# An antibody Fv against a CDGSH-type zinc finger

The target, a CDGSH-type zinc finger protein from Actinomycetes: MTDDSAPEANSQTKPTTIKTVDNGPLQIKGAAQLVDHDGNSYDTGKTIFLCRCGESRNKPFCDGSHAKVGFVAGQRAAAAEQAQDA

The starting antibody Fv: VH: QVQLQESGPGLVKPSETLSLTCTVSGGSLEYDEWSWIRQPPGKGLEWIGYIYLGAITHYNPSLKSRVTISVDTAKNQFSLNLNSVTAADTAVYYCARGGSIRVLSGRVFYIIDVWGQGTPVTVSS VL: DIVMTQSPLSLPVTPGEPASMSCRSSQSVVNRYGYNLLDWYLQKPGQSPQLLIYLASNRFSGVSDRFSGSGSGTNFTLKISRVEAEDVGVYYCMQDFDVSYTFGPGTKVDIK

Backbone model:
Amino acid sequence: MTDDSAPEANSQTKPTTIKTVDNGPLQIKGAAQLVDHDGNSYDTGKTIFLCRCGESRNKPFCDGSHAKVGFVAGQRAAAAEQAQDA
Amino acid sequence: QVQLQESGPGLVKPSETLSLTCTVSGGSLEYDEWSWIRQPPGKGLEWIGYIYLGAITHYNPSLKSRVTISVDTAKNQFSLNLNSVTAADTAVYYCARGGSIRVLSGRVFYIIDVWGQGTPVTVSS
Amino acid sequence: DIVMTQSPLSLPVTPGEPASMSCRSSQSVVNRYGYNLLDWYLQKPGQSPQLLIYLASNRFSGVSDRFSGSGSGTNFTLKISRVEAEDVGVYYCMQDFDVSYTFGPGTKVDIK
């Protein structure tokens, strides 16, 4: 293999985070490529906001439609562990 | 008790950019809808636009080509830039919060529930 | 763009008597779950607007039970059961059904 193999420095960069914003989108910060069904890349900014409510008129991106339908998602990782019946 | 305070110059020359800042105290700017609304002298309210999560914006179509709303999270502020102003842009400018309200069904809506004091802006030579 | 209209534009009132005003939208502001995305604001003289009613009929925290909102679809009413001097001001309806919000022109309430 003779191409530009990336050094292991990639493992030392900040991990990409995906935050579940309460009652709203998934917020992605960090290196990520968003592609459609055919593998074509979307043009995105440094932070990507993805629809979670299914109501956006600009899917896959959040456009604020969750606020117009009263979407609710407030799960917490720690609370899920403590509940034990979830 | 979230409080909002507008700041910026009260006098702007025609063709220049109107720049206003809203300072948010008593709460985080991060997750609500943050609006600018204006009221020309003796007239009604006109919604200018909002920003959500520092990036998702919607603007009044009549103003969209001239408006930018942005967030400075470190200062807990959001701002309005309105380009190429004319005398028609003379108004009191309000910032406002679209805060989350849960209804009995459990759904959560964003409703403008807190307003700043308003800051008068005159566009004049 | 959703156009909001209000009537009457001027509403002289007598303290102690009821008052009623209406708001109409150019298209339905009901979402598919049956919520009317229509809010009412009061701007007292010299003050910033304040929220009275959200989602057509819900009183905001701290708002007197003398105020009530009703209506659905395109036609909405705000009622004051007994007018007090502090109710003087301009009442605005606003739709937030669309991402581009619009206010009505206001109903100015004054004491006769």
């Amino acid at each position: 293999m003779t191409d530009d193999s990336a050094p292991e420095a990639n493992s030392q960069t900040k991990p990409t985070t995906i935050k579940t914003v309460d009652n709203g989108p998934l917020q992605i910060k960090g290196a990520a490529q968003l592609v459609d069904h055919d593998g074509n890349s979307y043009d995105t900014g440094k932070t990507i906001f993805l629809c979670r409510c299914g109501e956006s008129r600009n899917k896959p991106f959040c456009d604020g439609s969750h606020a117009k339908v009263g979407f609710v998602a407030g799960q917490r990782a720690a609370a899920a562990e403590q509940a034990q019946d979830a | 008790q979230v409080q909002l305070q507008e700041s910026g110059p009260g006098l702007v020359k025609p063709s220049e950019t109107l720049s206003l800042t809203c300072t948010v105290s008593g709460g985080s700017l991060e997750y609500d809808e943050w609006s600018w609304i204006r009221q020309p002298p003796g007239k009604g309210l006109e919604w200018i636009g909002y920003i959500y999560l520092g990036a998702i914006t919607h603007y009044n179509p009549s103003l969209k080509s001239r408006v930018t709303i942005s967030v400075d999270t470190a200062k807990n502020q959001f701002s309005l830039n309105l380009n190429s102003v004319t005398a028609a842009d003379t108004a009191v400018y309000y910032c406002a919060r679209g805060g989350s309200i849960r209804v009995l069904s459990g759904r959560v809506f964003y409703i403008i529930d807190v307003w700043g004091q308003g800051t008068p802006v005159t566009v004049s030579s | 763009d959703i156009v909001m209209t209000q009537s009457p534009l001027s509403l002289p009132v007598t303290p102690g008597e009821p008052a009623s005003m209406s708001c109409r939208s150019s298209q339905s502001v009901v979402n598919r779950y049956g919520y009317n995305l229509l809010d009412w604001y009061l701007q007292k003289p010299g003050q910033s607007p304040q929220l009275l009613i959200y989602l057509a009929s819900n009183r905001f925290s701290g708002v007197s039970d003398r105020f009530s909102g009703s209506g659905s679809g395109t036609n909405f009413t705000l009622k004051i059961s007994r007018v007090e001097a502090e109710d003087v001001g301009v009442y605005y309806c606003m739709q937030d059904f669309d991402v581009s919000y619009t206010f009505g022109p206001g109903t100015k309430v004054d004491i006769k």

The site combines a target strand surface (Lys19, Val21, Pro25, Phe49), a short helix (His66 to Val69) and nearby loops. Heavy-chain CDR-H1 and CDR-H2 cover the strands, while CDR-H3 and the light chain meet around the helix. Numbering is sequential along each chain.

Nothing here is measured in a lab: structures and outcomes alike are computed predictions. Each mutant is built on the current lead and compared with it.

## The heavy-chain loops

Is heavy-chain Glu33→Pro/Gly106→Ser/Tyr110→Leu predicted to improve on the starting design? No, the two are roughly equal, so the start remains the lead. Leucine rests against target Ala67 as tyrosine did, suggesting that this small methyl group needs no aromatic partner. Heavy-chain positions 33 and 106 make little contact before or after.

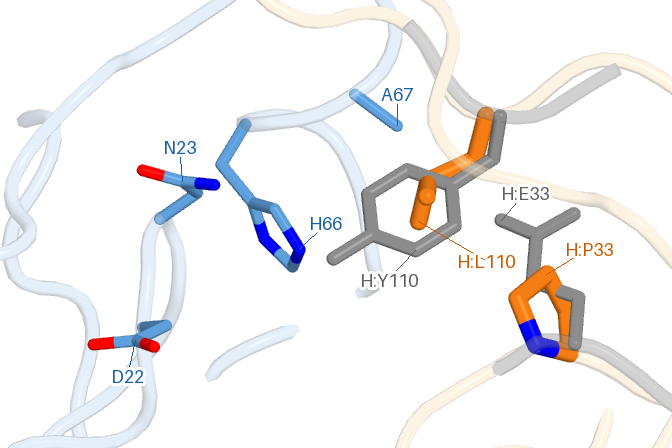
Heavy-chain Tyr110→Leu and Glu33→Pro near target His66 and Ala67, with old side chains gray, new ones orange and target residues blue. Here and below, any dashes link polar atoms that lie close in one sampled model; some don't hold up in repeat predictions, and the text doesn't count them.

What does heavy-chain Leu53→Gly/Arg102→His with light-chain Tyr101→Glu do to predicted target engagement? It probably weakens it. Leucine covers target Val21, Pro25 and Phe49, whereas glycine only grazes Phe49. The new light-chain glutamate forms a salt bridge with target Lys68, but that apparently cannot repay the lost hydrophobic packing.

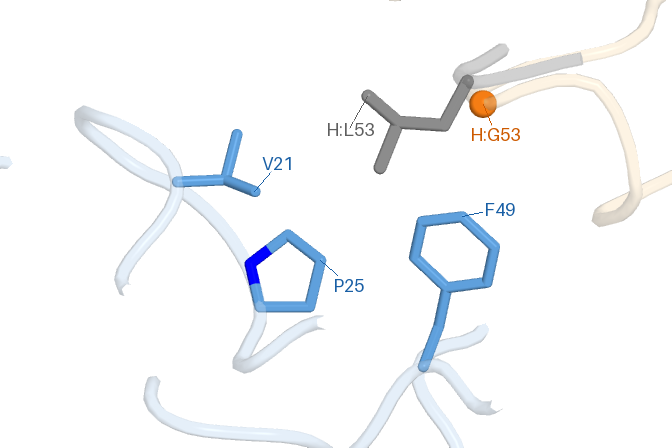
Heavy-chain Leu53→Gly beside target Val21, Pro25 and Phe49.

What happens to predicted affinity with heavy-chain Tyr31→Ile/Arg107→Ala and light-chain Arg32→Lys? It falls. Isoleucine loses the tyrosine's hydrogen bond to target Lys19 and its packing on Val21. Alanine still meets target Gly70 but cannot replace the arginine's hydrogen bond to the Val69 backbone. The light-chain lysine preserves the salt bridge to target Glu55, making the heavy-chain mutations the likelier causes.

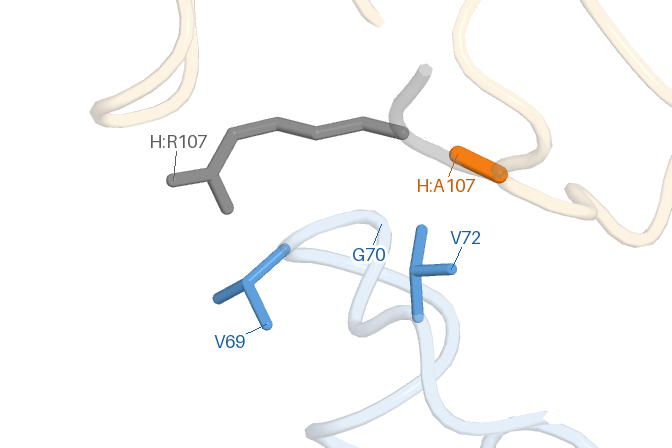
Heavy-chain Arg107→Ala beside target Val69, Gly70 and Val72.

How would you characterise the effect of heavy-chain Leu53→Glu/Gly106→Arg with light-chain Asp98→Leu? It is very unfavourable: predicted binding suffers greatly, and the mutant cannot be placed reliably on the target. Glutamate would put a charge on the hydrophobic patch that leucine covers. That is a plausible cause, though the other mutations may contribute.

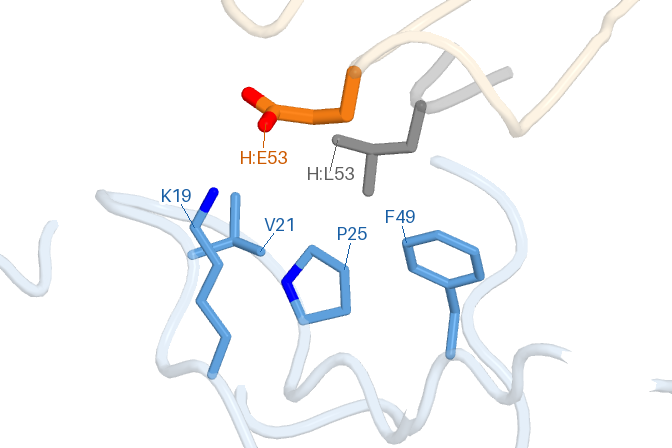
Heavy-chain Leu53→Glu with target Lys19, Val21, Pro25 and Phe49.

## Around target Val69 and Gly70

Would light-chain Tyr33→Leu/Leu37→Ile/Val99→Ser lose grip on the target? Yes, its modelled grip loosens. Light-chain Leu33 keeps the contact with target Val69, but Ile37 hardly reaches target Lys68, and light-chain Tyr101 lets go of that lysine too. Despite a new salt bridge from light-chain Asp96, poorer packing along the lysine's hydrocarbon stem may explain the decline.

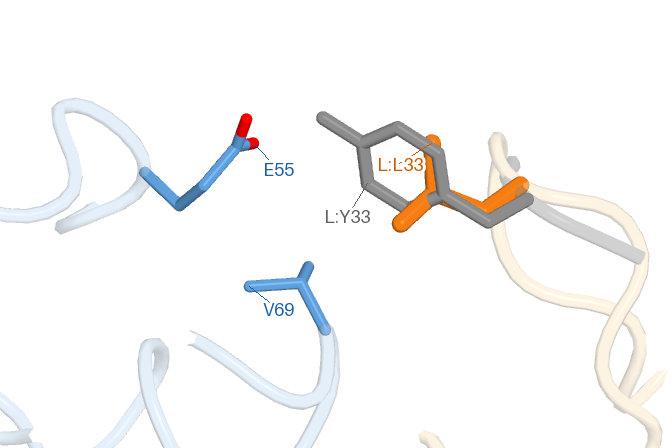
Light-chain Tyr33→Leu near target Glu55 and Val69.

Is heavy-chain Ile56→Phe/Val108→Pro with light-chain Tyr101→His predicted to beat the current lead? Yes, and it becomes the new lead. The broad phenylalanine ring keeps the contacts with target Phe49, Cys62 and Asp63 and extends to Gly64. Proline gives up valine's backbone hydrogen bond to target Gly70 and its contact with Val72, but nestles against Asn23, Gly70 and Phe71, while heavy-chain Arg107 gains a hydrogen bond to the Gly70 backbone. Histidine makes less contact with target Lys68 than tyrosine did, so the gain probably comes from the heavy chain.

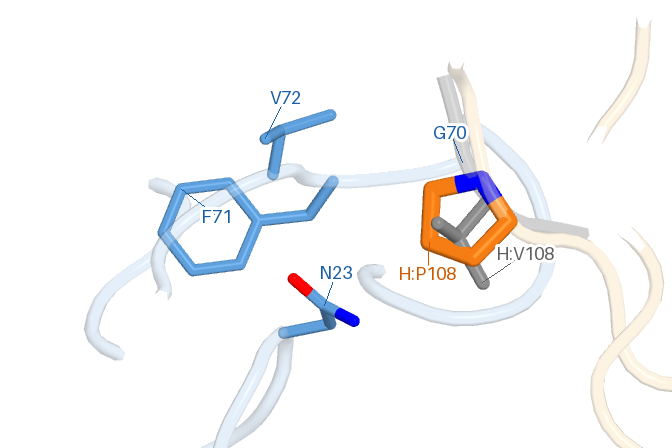
Heavy-chain Val108→Pro among target Asn23, Gly70, Phe71 and Val72.

What would you predict for heavy-chain Tyr52→Gly/Arg107→Gly with light-chain Phe97→Leu? Engagement is probably much weaker. Removing the tyrosine ends its packing on target Pro25 and His66 and its hydrogen bond to His66. Removing the arginine ends the hydrogen bonds to the target backbone at Val69 and Gly70. Heavy-chain Ala55 and Phe56 also leave target Phe49, suggesting that the damage spreads beyond the mutated positions.

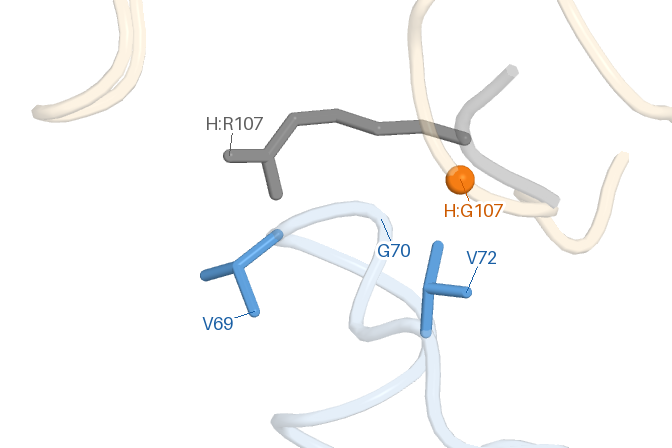
Heavy-chain Arg107→Gly beside target Val69, Gly70 and Val72.

Where does computed affinity go with heavy-chain Tyr52→Leu/Arg107→Glu and light-chain Leu37→Thr? It falls steeply, and no dependable complex emerges. Leucine lacks the hydroxyl for bonding to target His66, glutamate cannot donate hydrogen bonds to backbone carbonyls, and threonine offers target Lys68 less hydrophobic surface. Any of these could matter.

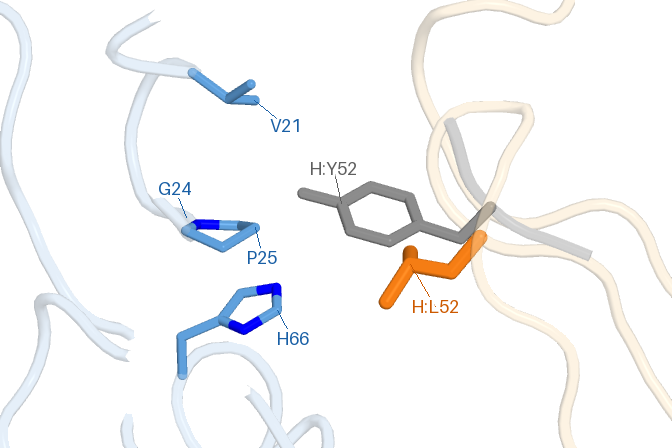
Heavy-chain Tyr52→Leu, laid onto the earlier design's pose, with target Val21, Pro25 and His66.

## Around target Asp63 and Lys68

How does heavy-chain Gly54→Glu/His58→Lys with light-chain Asp96→Tyr affect modelled binding? Binding improves, and the mutant takes over as lead. Where glycine made no lasting contact, glutamate forms a salt bridge with target Lys29. Lysine packs against target Asp63, which histidine only brushes in the previous lead. The light-chain tyrosine gives up a salt bridge to target Lys68 but keeps the backbone hydrogen bond. The new charge pair is an appealing explanation, although no mutant isolates it.

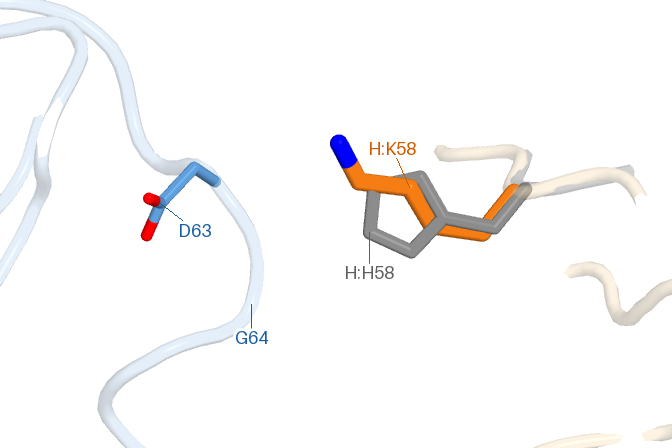
Heavy-chain His58→Lys beside target Asp63 and Gly64.

Would light-chain Phe97→Leu/Val99→Phe/Ser100→Pro loosen the predicted grip? No, the grip tightens, and these mutations are carried forward. Light-chain Phe99 lies against target Lys68, where valine had no stable contact, and light-chain His101 now hydrogen-bonds to the same lysine. A lysine suits both kinds of partner, having a greasy stem and a charged tip. Leu97 remains marginal, and Pro100, which stays off the target, may help shape CDR-L3.

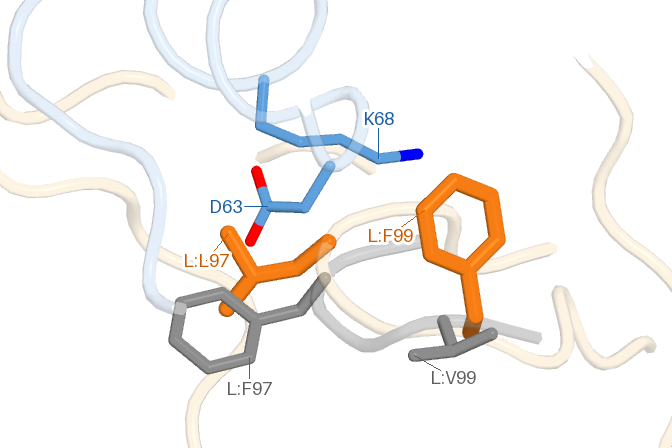
Light-chain Val99→Phe and Phe97→Leu near target Asp63 and Lys68.

## The target's Phe49 patch and nearby loops

Is heavy-chain Tyr31→Gln/Phe56→Leu/Arg102→Met a predicted improvement on the current lead? No, it is a step backward. Leucine holds target Phe49 and Cys62 but falls short of Asp63 and Gly64. Glutamine loses the hydrogen bond to target Lys19 and only skims Val21. The salt bridges from heavy-chain Glu30 and Glu54 to target Lys19 and Lys29 also disappear, so the two aromatic rings may help seat these loops.

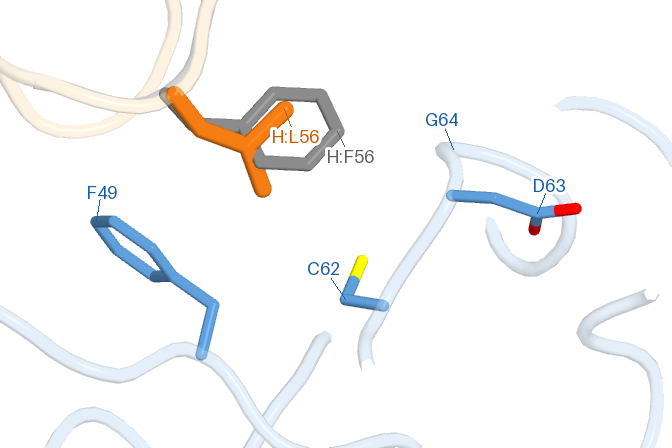
Heavy-chain Phe56→Leu with target Phe49, Cys62, Asp63 and Gly64.

What follows from heavy-chain Tyr31→Pro/Phe56→Tyr with light-chain Tyr96→Ser? Predicted engagement is far weaker, and the binder's position becomes uncertain. Proline cannot reproduce the tyrosine's bond to target Lys19 and may distort CDR-H1. The added hydroxyl at heavy-chain 56 might fit poorly near target Phe49 and Cys62, but its effect cannot be separated from the others.

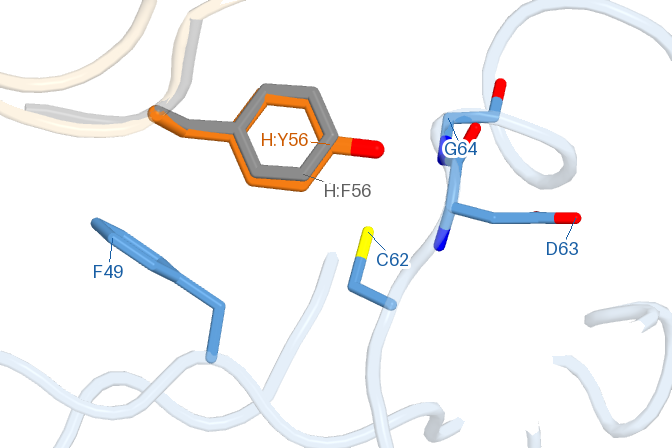
Heavy-chain Phe56→Tyr, laid onto the earlier design's pose, with target Phe49, Cys62, Asp63 and Gly64.

What becomes of predicted affinity with heavy-chain Phe56→Thr/Pro108→His and light-chain Arg32→Phe? It drops sharply, with no trustworthy arrangement of the complex. Threonine is probably too small to span target Phe49 and Gly64, and histidine may crowd the proline's place by target Gly70 and Phe71. The light-chain phenylalanine cannot form a salt bridge with target Glu55.

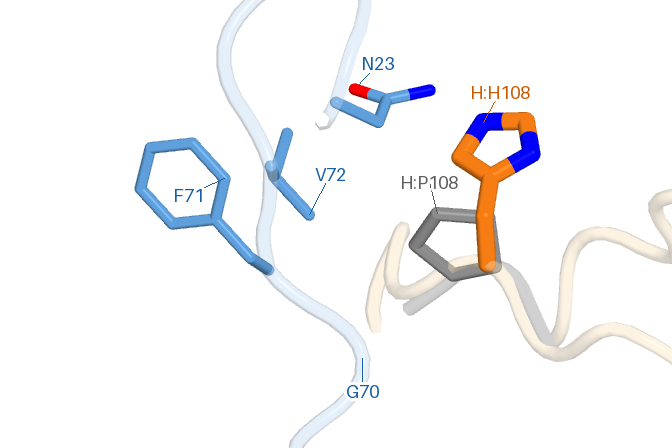
Heavy-chain Pro108→His among target Asn23, Gly70, Phe71 and Val72.

## The edges of the target helix

Is heavy-chain Lys58→Tyr with light-chain Leu97→Tyr/Asp98→Ser favourable? No, modelled binding suffers. Heavy-chain Tyr58 keeps the packing on target Asp63 and even adds a hydrogen bond to its backbone. However, light-chain Ser98 loses the aspartate's salt bridge to target Arg57. That loss, perhaps with the removal of a positive charge near Asp63, seems to outweigh the new bond.

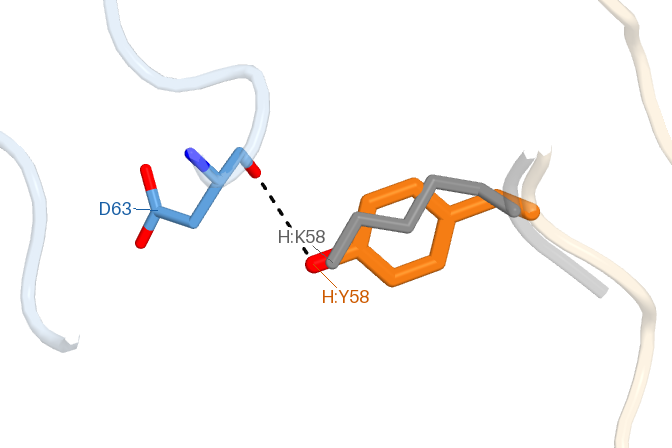
Heavy-chain Lys58→Tyr beside target Asp63.

Would heavy-chain Phe109→Tyr/Tyr110→Leu with light-chain Leu37→Asp lose grip? Yes, the predicted grip loosens drastically, and the mutant finds no convincing placement. Tyr110→Leu was tolerated in an earlier combination, which points toward the other mutations. Aspartate removes the leucine's hydrophobic packing on target Lys68, while the hydroxyl at heavy-chain 109 may disturb the fit against target Val69 and Gly70.

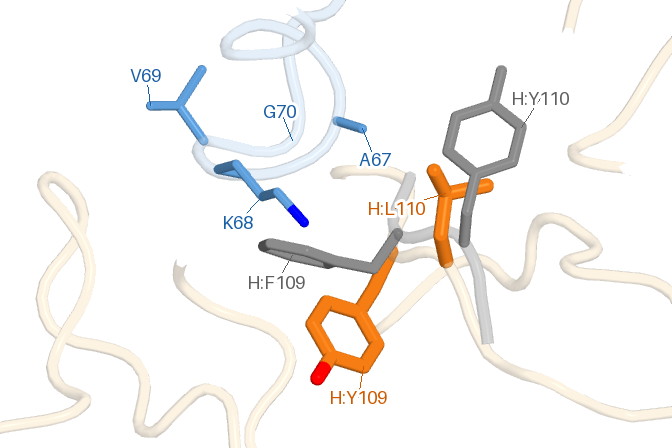
Heavy-chain Phe109→Tyr and Tyr110→Leu, laid onto the earlier design's pose, with target Ala67, Lys68, Val69 and Gly70.

## What the target wants

The best design carries heavy-chain Gly54→Glu/Ile56→Phe/His58→Lys/Val108→Pro and light-chain Asp96→Tyr/Phe97→Leu/Val99→Phe/Ser100→Pro/Tyr101→His. It is predicted to bind far better than the start, with a confidently modelled interface.

Its sequence: VH: QVQLQESGPGLVKPSETLSLTCTVSGGSLEYDEWSWIRQPPGKGLEWIGYIYLEAFTKYNPSLKSRVTISVDTAKNQFSLNLNSVTAADTAVYYCARGGSIRVLSGRPFYIIDVWGQGTPVTVSS VL: DIVMTQSPLSLPVTPGEPASMSCRSSQSVVNRYGYNLLDWYLQKPGQSPQLLIYLASNRFSGVSDRFSGSGSGTNFTLKISRVEAEDVGVYYCMQYLDFPHTFGPGTKVDIK

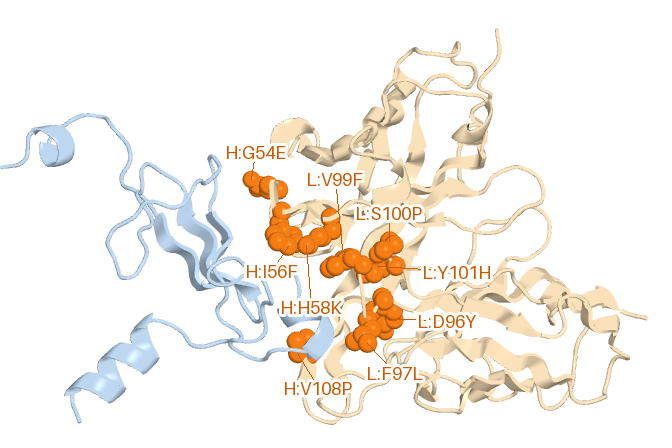
The final complex, with the target pale blue, the binder pale orange and side chains that differ from the start as orange spheres.

Because mutations always came in groups, preferences at single positions are inferences. On the heavy chain, the predictions favor hydrophobic Leu53 and Phe56 over the target's Phe49 patch, with Tyr31 and Tyr52 supplying both packing and hydrogen bonds at target Lys19, Val21, Pro25 and His66. Along the target's Val69–Gly70 stretch, they favor heavy-chain Arg107 as a hydrogen-bond donor, with compact Pro108 and aromatic Phe109 alongside.

Target Lys68 appears best served by light-chain Leu37 and Phe99 packing against it and His101 hydrogen-bonding to it. Around the rim, the predictions favor complementary charges: heavy-chain Glu30 and Glu54 for target Lys19 and Lys29, and light-chain Arg32 and Asp98 for target Glu55 and Arg57.

They argue against shrinking or charging the hydrophobic anchors, replacing heavy-chain Tyr31, Tyr52 or Arg107, and giving up close packing for an extra salt bridge to target Lys68.